# A nanobody against an archaeal oxidase-like domain

The surface we will look at is built from a few strands, the helices beside them and some short loops, and it mixes hydrophobic side chains with charged ones. It belongs to a pyridoxamine 5'-phosphate oxidase N-terminal domain-containing protein from Nitrososphaerota.

Here is the target: MVQIKEDIIRLIIKQEHVVLVGSVSADGIPNISPRYVLGILENEKLLFADAFENKTFHNINAWPKVTAAVFDRDTQGGYQLKGDAEGQSDPKLISQAETRLKEFGIYEKPKKVWTLVVKEIFSLEPSAKSRYPFSPYYR

And here is the starting binder, a nanobody: QLQLVESGGGLVQAGGSLRLSCTASGSASMMGWFRQGPGKEREFVAVIDLIFDFDYYVDSVKGRFTISRDNAKNTLYLQMNSLKSEDTAVYYCAAKSGSRSRTDYWGKGTRVTVSS

The two are predicted to dock like this:
């Protein structure tokens, strides 16, 4: 398990808990859609929910490889967190997720509560070790 | 409107301990501590998510500081052990009450001075 460091957590909070979630269909077609990070569990997992059977919902049921990206235009830096989607059925966790959803103004009950179990973290910062994705010097 | 009142600051010898308190006038979903040292920008210290009961710390205080909450008293604590001169700062309590309000709430701060 890879630990989600405090600078990543602070960036997610700075971006109002919104990350871009990437998933892949069984046919290999990528999808990107925004999601609220409802919680950060054990500094290893990002908690999400889906209220509808959207493309992300279907993709993670078929192939549970996902990524989450968060970016800060002010610093021109960010992170990509890659790992596996894992469904959650613990009633306490689902209740906590619903509480956070209501704080975000979302009152629909989720069809799926799931975590991104983080396996890898990549920096997107335009530092000496990595380049900004839109820079001509990006590695 | 959420009101936050810090207390517990003071003068302490290096290696010593101090416990800060922050009393909130109402419910919050996240609370935390920030600090501003002389001539420095305000920096993050610690936060607790009160829905999921997780906390995290800036690396420089890990293992020395502990954030905690007494739900019955609506009070956030920062236990500061093994204090160093670089911990000298004004410590601010901060809170979020929910997503409908994107405004962070801040206390007025409590001063901590660590002498050698």
């Amino acid at each position: 398990m890879v630990q989600i460091k405090e600078d990543i957590i602070r960036l997610i909070i700075k971006q109002e808990h919104v990350v871009l979630v990437g998933s892949v269909s069984a046919d290999g077609i990528p999808n990107i859609s925004p999601r609220y990070v409802l919680g950060i569990l054990e500094n290893e997992k990002l908690l999400f929910a889906d209220a509808f059977e959207n493309k992300t919902f279907h993709n993670i049921n078929a192939w549970p490889k996902v990524t989450a990206a968060v970016f800060d235009r002010d610093t021109q830096g960010g992170y990509q967190l890659k790992g596996d989607a894992e469904g959650q059925s613990d009633p306490k966790l689902i209740s906590q997720a619903e509480t956070r959803l209501k704080e975000f103004g979302i009152y629909e009950k989720p069809k799926k509560v799931w975590t991104l179990v983080v396996k890898e973290i990549f920096s997107l910062e335009p530092s000496a070790k990595s380049r900004y994705p839109f820079s001509p010097y990006y590695r | 409107q959420l009101q936050l009142v810090e207390s517990g600051g003071g003068l302490v010898q290096a290696g010593g301990s101090l416990r800060l308190s922050c009393t909130a006038s109402g419910s919050a979903s996240m609370m935390g501590w920030f600090r501003q040292g002389p001539g420095k920008e305000r920096e993050f210290v610690a936060v607790i998510d009160l829905i999921f009961d997780f906390d995290y710390y800036v690396d420089s205080v890990k293992g020395r500081f502990t954030i905690s909450r007494d739900n019955a008293k609506n009070t956030l604590y920062l236990q500061m052990n093994s204090l160093k001169s670089e911990d000298t700062a004004v410590y601010y309590c901060a809170a979020k009450s929910g997503s409908r309000s994107r405004t962070d709430y801040w206390g007025k701060g409590t001063r901590v001075t660590v002498s050698s």

Numbering runs sequentially along each chain, without an antibody scheme. All structures and effects on binding were computed, not measured. Each round made one change to the best design so far, which I'll call the template, and only an improvement replaced it.

## The central loop

In the first round, the binder was changed from phenylalanine 52 to tryptophan, with no net effect on predicted binding. Phe52 had nestled among the target's Leu38, Gly39, Leu47, Leu93, Gln96 and Arg100. With the larger ring the pose shifted: Trp52 lay against target residues including Ile12, Ile13 and His17, and hydrogen-bonded to the Val37 backbone. Binder Asp49 traded its salt bridge to target Arg100 for contacts with Ile13 and His17. Gains and losses may have cancelled, and Phe52 stayed.

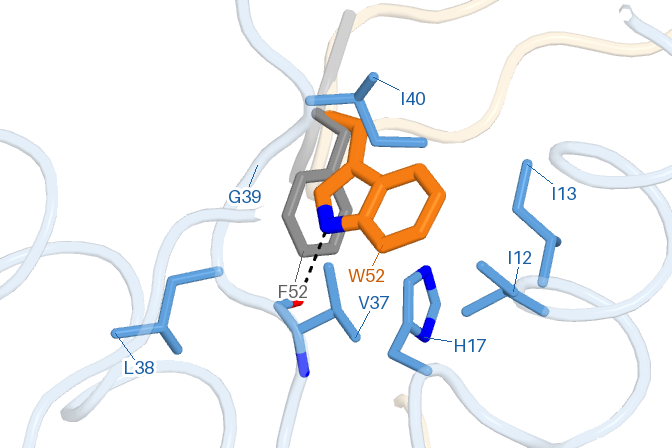
Phenylalanine 52 (gray) to tryptophan (orange), with the old binder laid onto the new pose and target residues including Ile13, His17 and Val37 in blue. Each close-up shows one of several predicted models, with close polar atoms joined by dashes; only those that persist from model to model count as bonds in the text.

Next, the isoleucine 51 to phenylalanine variant showed essentially unchanged computed binding. Ile51 had rested against target Gln96, Thr99 and Arg100, with a backbone hydrogen bond to Gln96. Phe51, in a different pose, met target His17, Leu38, Arg100, Glu103 and Phe104, and its backbone bonded to Arg100. The new arrangement offered no clear advantage.

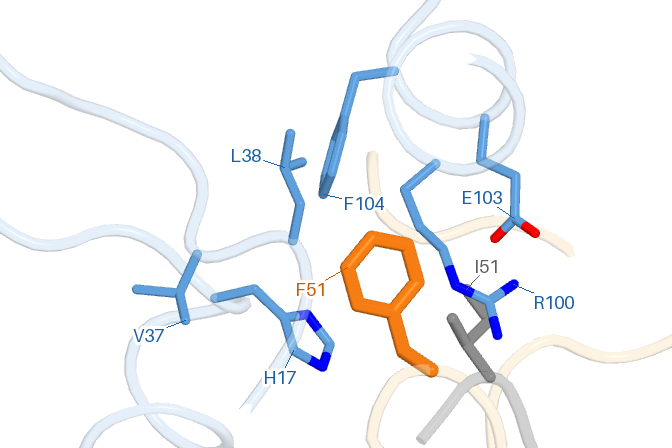
Isoleucine 51 to phenylalanine near target His17, Arg100 and Phe104, with the old binder laid onto the new pose.

Phenylalanine 52 to glutamine was predicted to be a setback. The variant could not be placed reliably on the target. My inference is that a polar amide was a poor substitute for a ring lying among leucines.

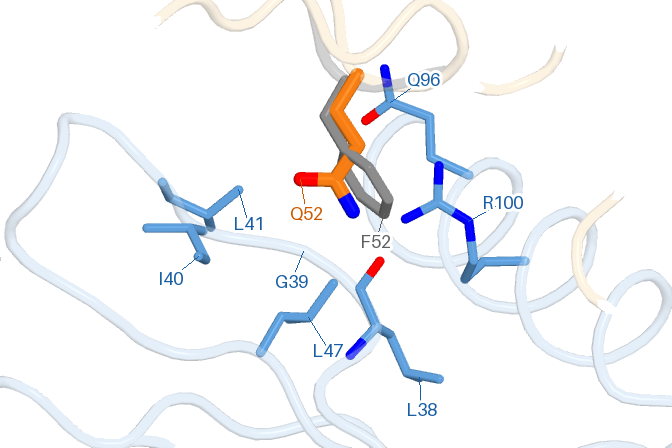
Phenylalanine 52 to glutamine, overlaid on the template's pose beside target Leu38, Leu47 and Gln96.

## Around the target's charged side chains

Relative to the template, arginine 102 to glutamine did not appreciably alter the modelled association. Arg102 had formed a salt bridge with target Glu16, whereas glutamine found no lasting partner. That bridge apparently contributed little, as often happens when water competes for the charges.

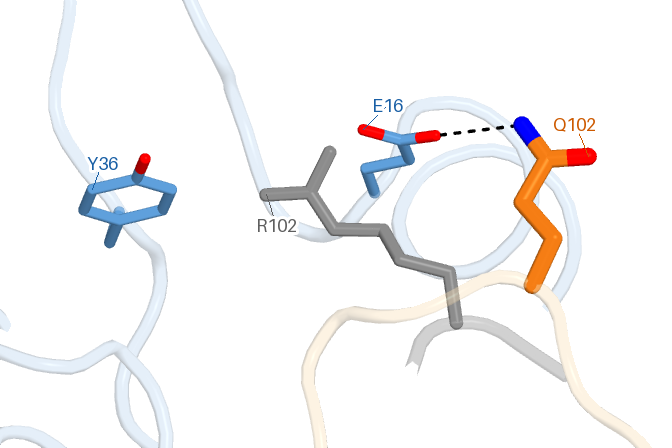
Arginine 102 to glutamine, with target Glu16 and Tyr36.

The glycine 98 to arginine variant was predicted to perform on par with the template. Glycine had only grazed target Glu103, while arginine lay against it and formed a salt bridge. The pose changed too, which may have offset any benefit.

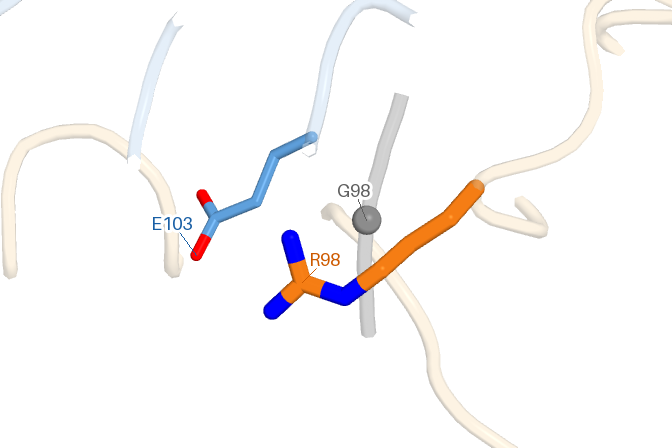
Glycine 98 to arginine, with target Glu103.

After the change of aspartate 49 to glutamine, the binder was expected to bind more loosely. Asp49 had paired with target Arg100, and the variant had no dependable pose. Neutral glutamine cannot make a salt bridge, so this charge pair probably mattered more than the one at target Glu16.

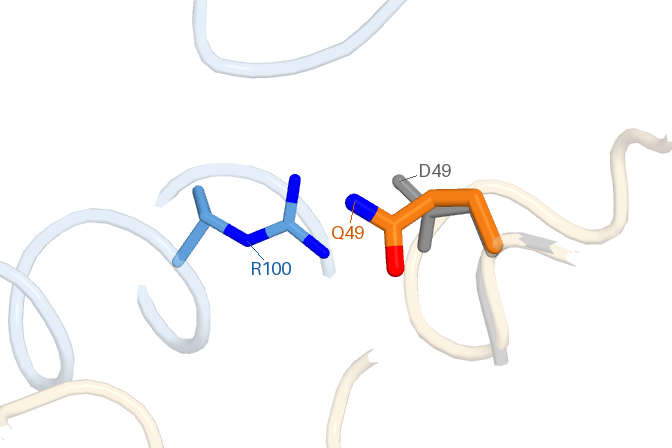
Aspartate 49 to glutamine, overlaid on the template's pose beside target Arg100.

Then came a change of the binder's own arginine 100 to isoleucine, and predicted binding stayed about level. The arginine had held no consistent contact, whereas isoleucine leaned on target Glu103 and Phe104. The contacts don't explain why this added packing brought no gain.

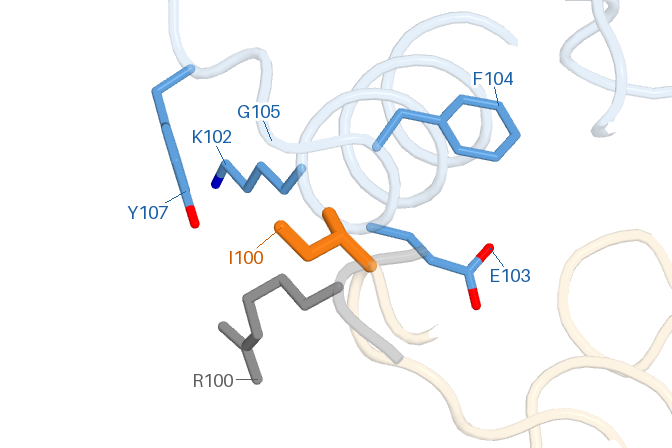
Binder arginine 100 to isoleucine, with target Glu103, Phe104 and their neighbours.

## Between the target's strands and helix

The template was still the starting design. Against it, the phenylalanine 52 to asparagine variant showed poorer predicted binding. No trustworthy pose emerged. Asparagine is short and polar, and presumably could not cover the leucines that the ring had reached.

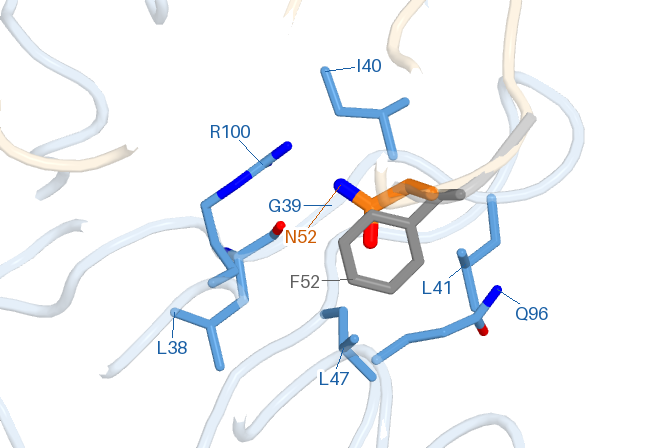
Phenylalanine 52 to asparagine, overlaid on the template's pose near target Leu38, Leu41 and Leu47.

Isoleucine 51 to aspartate was a computed step backward. You might expect an acid to pair with the nearby target Arg100, but the binder's placement became uncertain. Isoleucine had probably suited the carbon-rich parts of target Gln96, Thr99 and Arg100, where a carboxylate would be costly to strip of water.

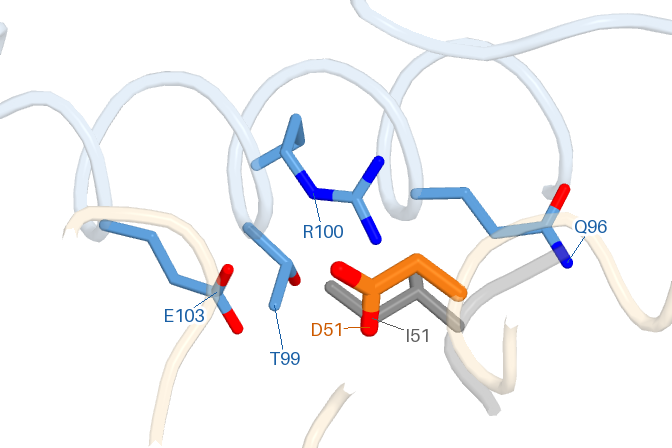
Isoleucine 51 to aspartate, overlaid on the template's pose near target Gln96, Thr99 and Arg100.

Compared with the template, phenylalanine 52 to glutamate weakened the modelled association. Again there was no reliable pose to inspect. Glutamine, asparagine and glutamate had all lost ground while tryptophan held level, suggesting that this position needed a large nonpolar surface.

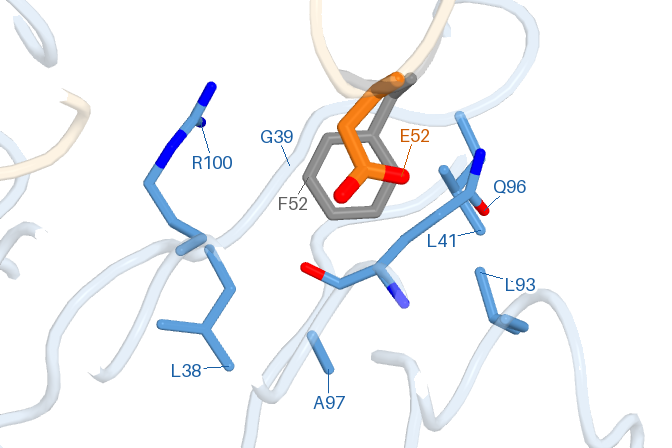
Phenylalanine 52 to glutamate, overlaid on the template's pose near target Leu38, Leu93 and Arg100.

## The flanks of the site

The phenylalanine 54 to asparagine variant performed better than the template in the prediction. Phe54 had rested on target Ile40, which asparagine hardly reached, so the contacts alone don't account for the gain. Notice that the same substitution had hurt at position 52. Asn54 was carried forward.

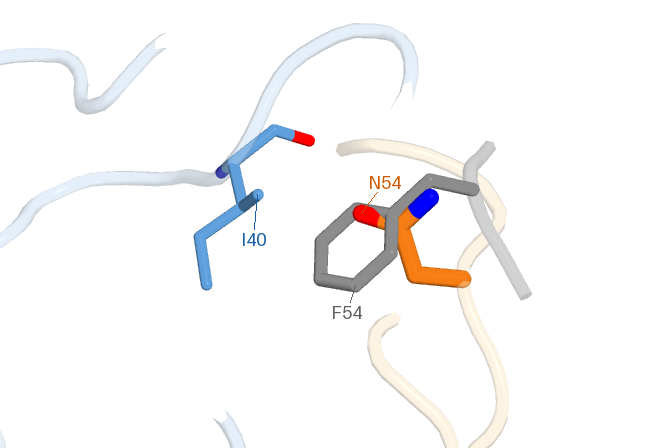
Phenylalanine 54 to asparagine, with target Ile40.

After the change of glycine 98 to lysine, the binder was expected to bind much as before. Glycine had brushed target Glu103 and Phe104, and lysine merely skimmed Glu103. Neither positive side chain tried here had helped, despite the nearby acid, and Gly98 remained.

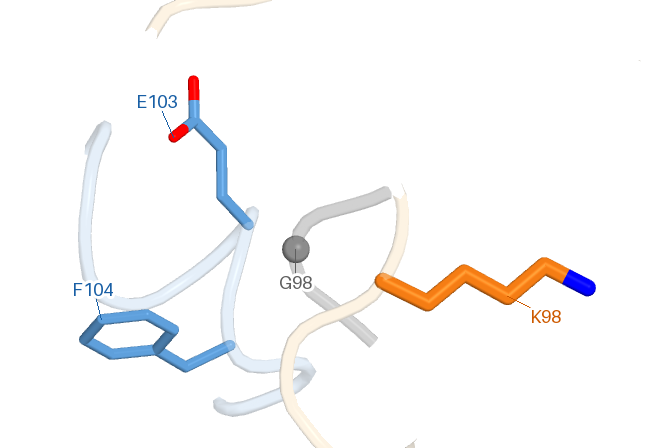
Glycine 98 to lysine, with target Glu103 and Phe104.

The next round changed tyrosine 56 to methionine, and a large enhancement of predicted binding followed. Tyrosine had contacted target Glu6 and Ile9; methionine kept these and also reached Lys5 and Asn43. Binder Asn54 now settled against target Ile40 and hydrogen-bonded to the backbone of Glu42 and Asn43. Plausibly, a slender, flexible side chain let this flank sit closer than the rigid ring had. Met56 joined Asn54 in the template.

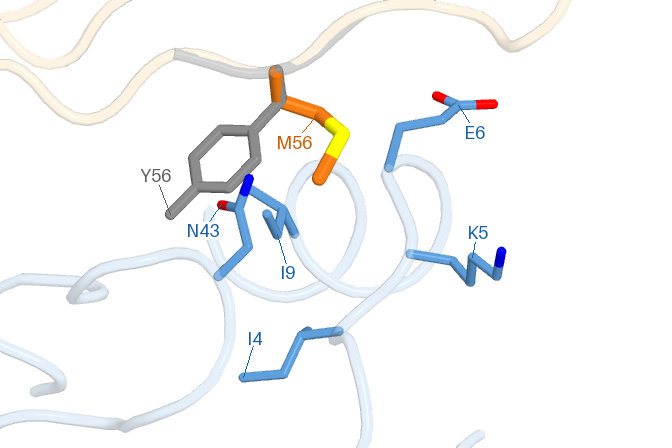
Tyrosine 56 to methionine near target Lys5, Glu6, Ile9 and Asn43, with the old binder laid onto the new pose.

## Around the target's Arg100

On this template, the isoleucine 51 to phenylalanine variant showed far poorer computed binding. Ile51 had still lain along target Gln96, Thr99 and Arg100, and with the ring no convincing pose was found. Recall that this change had been neutral earlier, when the binder adopted another pose. Perhaps that alternative no longer suited a binder carrying Asn54 and Met56.

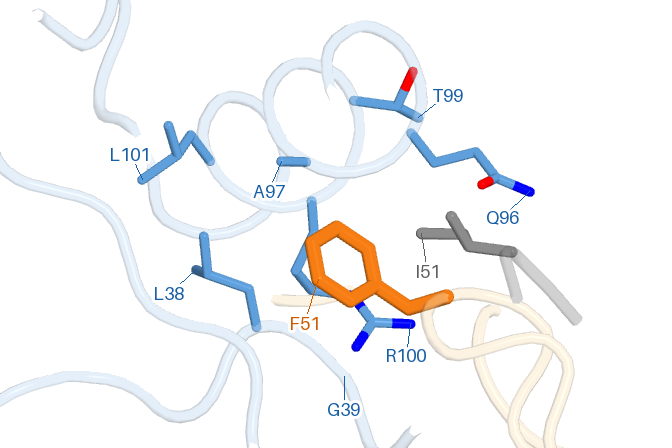
Isoleucine 51 to phenylalanine, overlaid on the template's pose near target Gln96, Thr99 and Arg100.

Serine 99 to alanine was predicted to be a large improvement. Serine had touched target Phe104. Alanine tucked against target His17, Arg100 and Phe104, and its backbone hydrogen-bonded to Glu103. Meanwhile, binder Ser29 gained a hydrogen bond to target Arg100, and the binder's Arg100 met target Glu16 and bonded to its backbone. Removing a hydroxyl probably made this position easier to bury, drawing its neighbours in. Ala99 was kept.

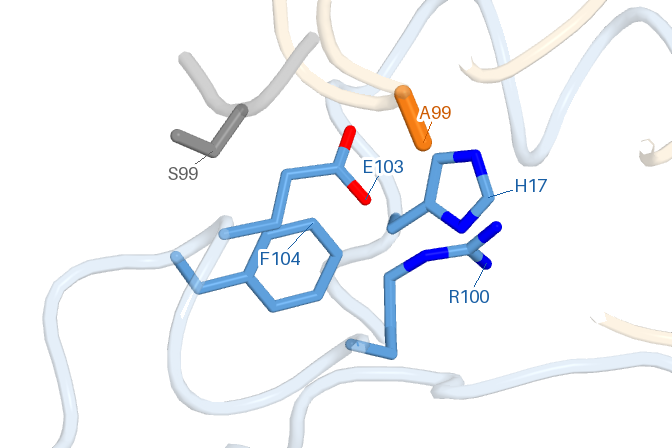
Serine 99 to alanine near target His17, Arg100, Glu103 and Phe104, with the old binder laid onto the new pose.

Relative to that template, leucine 50 to threonine greatly weakened the predicted association. Leucine had made no persistent target contact, and threonine scarcely reached target Arg100. The losses lay elsewhere: binder Ser29 gave up its hydrogen bonds to target Arg100 and Glu103, and binder Ala99 left target His17. Leu50, which stayed, may have braced the binding loops from within.

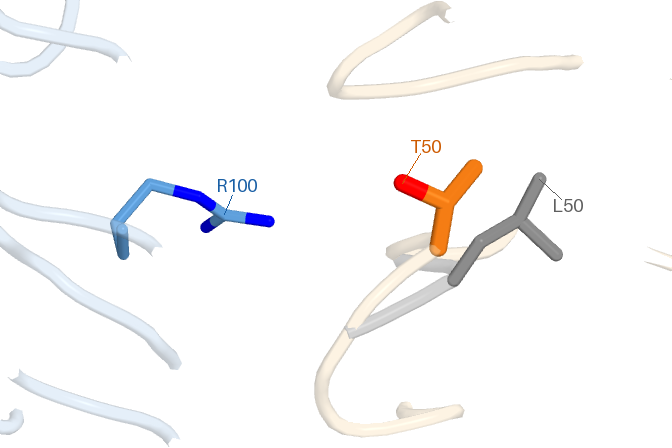
Leucine 50 to threonine, with target Arg100.

## The whole interface

The best design of the series combined Asn54, Met56 and Ala99. It was predicted to bind far better than the start, with a confidently modelled interface.

Here is its sequence: QLQLVESGGGLVQAGGSLRLSCTASGSASMMGWFRQGPGKEREFVAVIDLIFDNDMYVDSVKGRFTISRDNAKNTLYLQMNSLKSEDTAVYYCAAKSGARSRTDYWGKGTRVTVSS

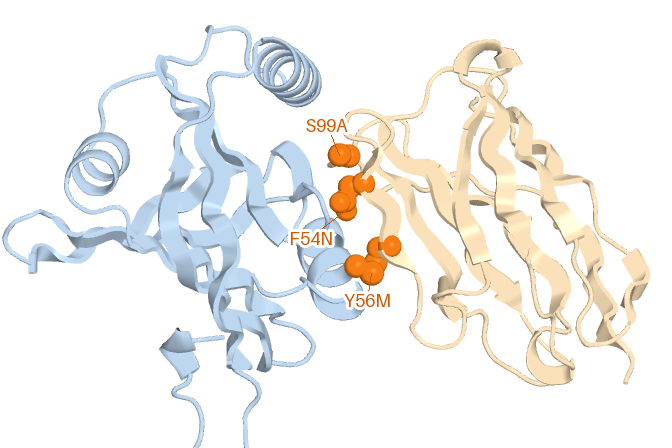
The final complex, with the target pale blue, the binder pale orange and the side chains that differ from the start as orange spheres.

So what did this target want from a binder? At the centre, the predictions favored an aromatic ring at binder position 52, with phenylalanine fitting the target's leucine patch, along with isoleucine at 51 against the helix and aspartate at 49 facing target Arg100. On one flank, they favored a small polar asparagine at 54 by the backbone of target Glu42 and Asn43, and a flexible methionine at 56 by target Ile9. On the other, they favored a small nonpolar alanine at 99 against target His17 and Phe104. Leucine at 50 seemed to supply support.

They argued against polar replacements at 50, 51 and 52, against removing the charge at 49, and against a bulky ring at 51 once Asn54 and Met56 were present. Adding positive charge at 98 or hydrophobic contact at binder position 100 brought no predicted benefit.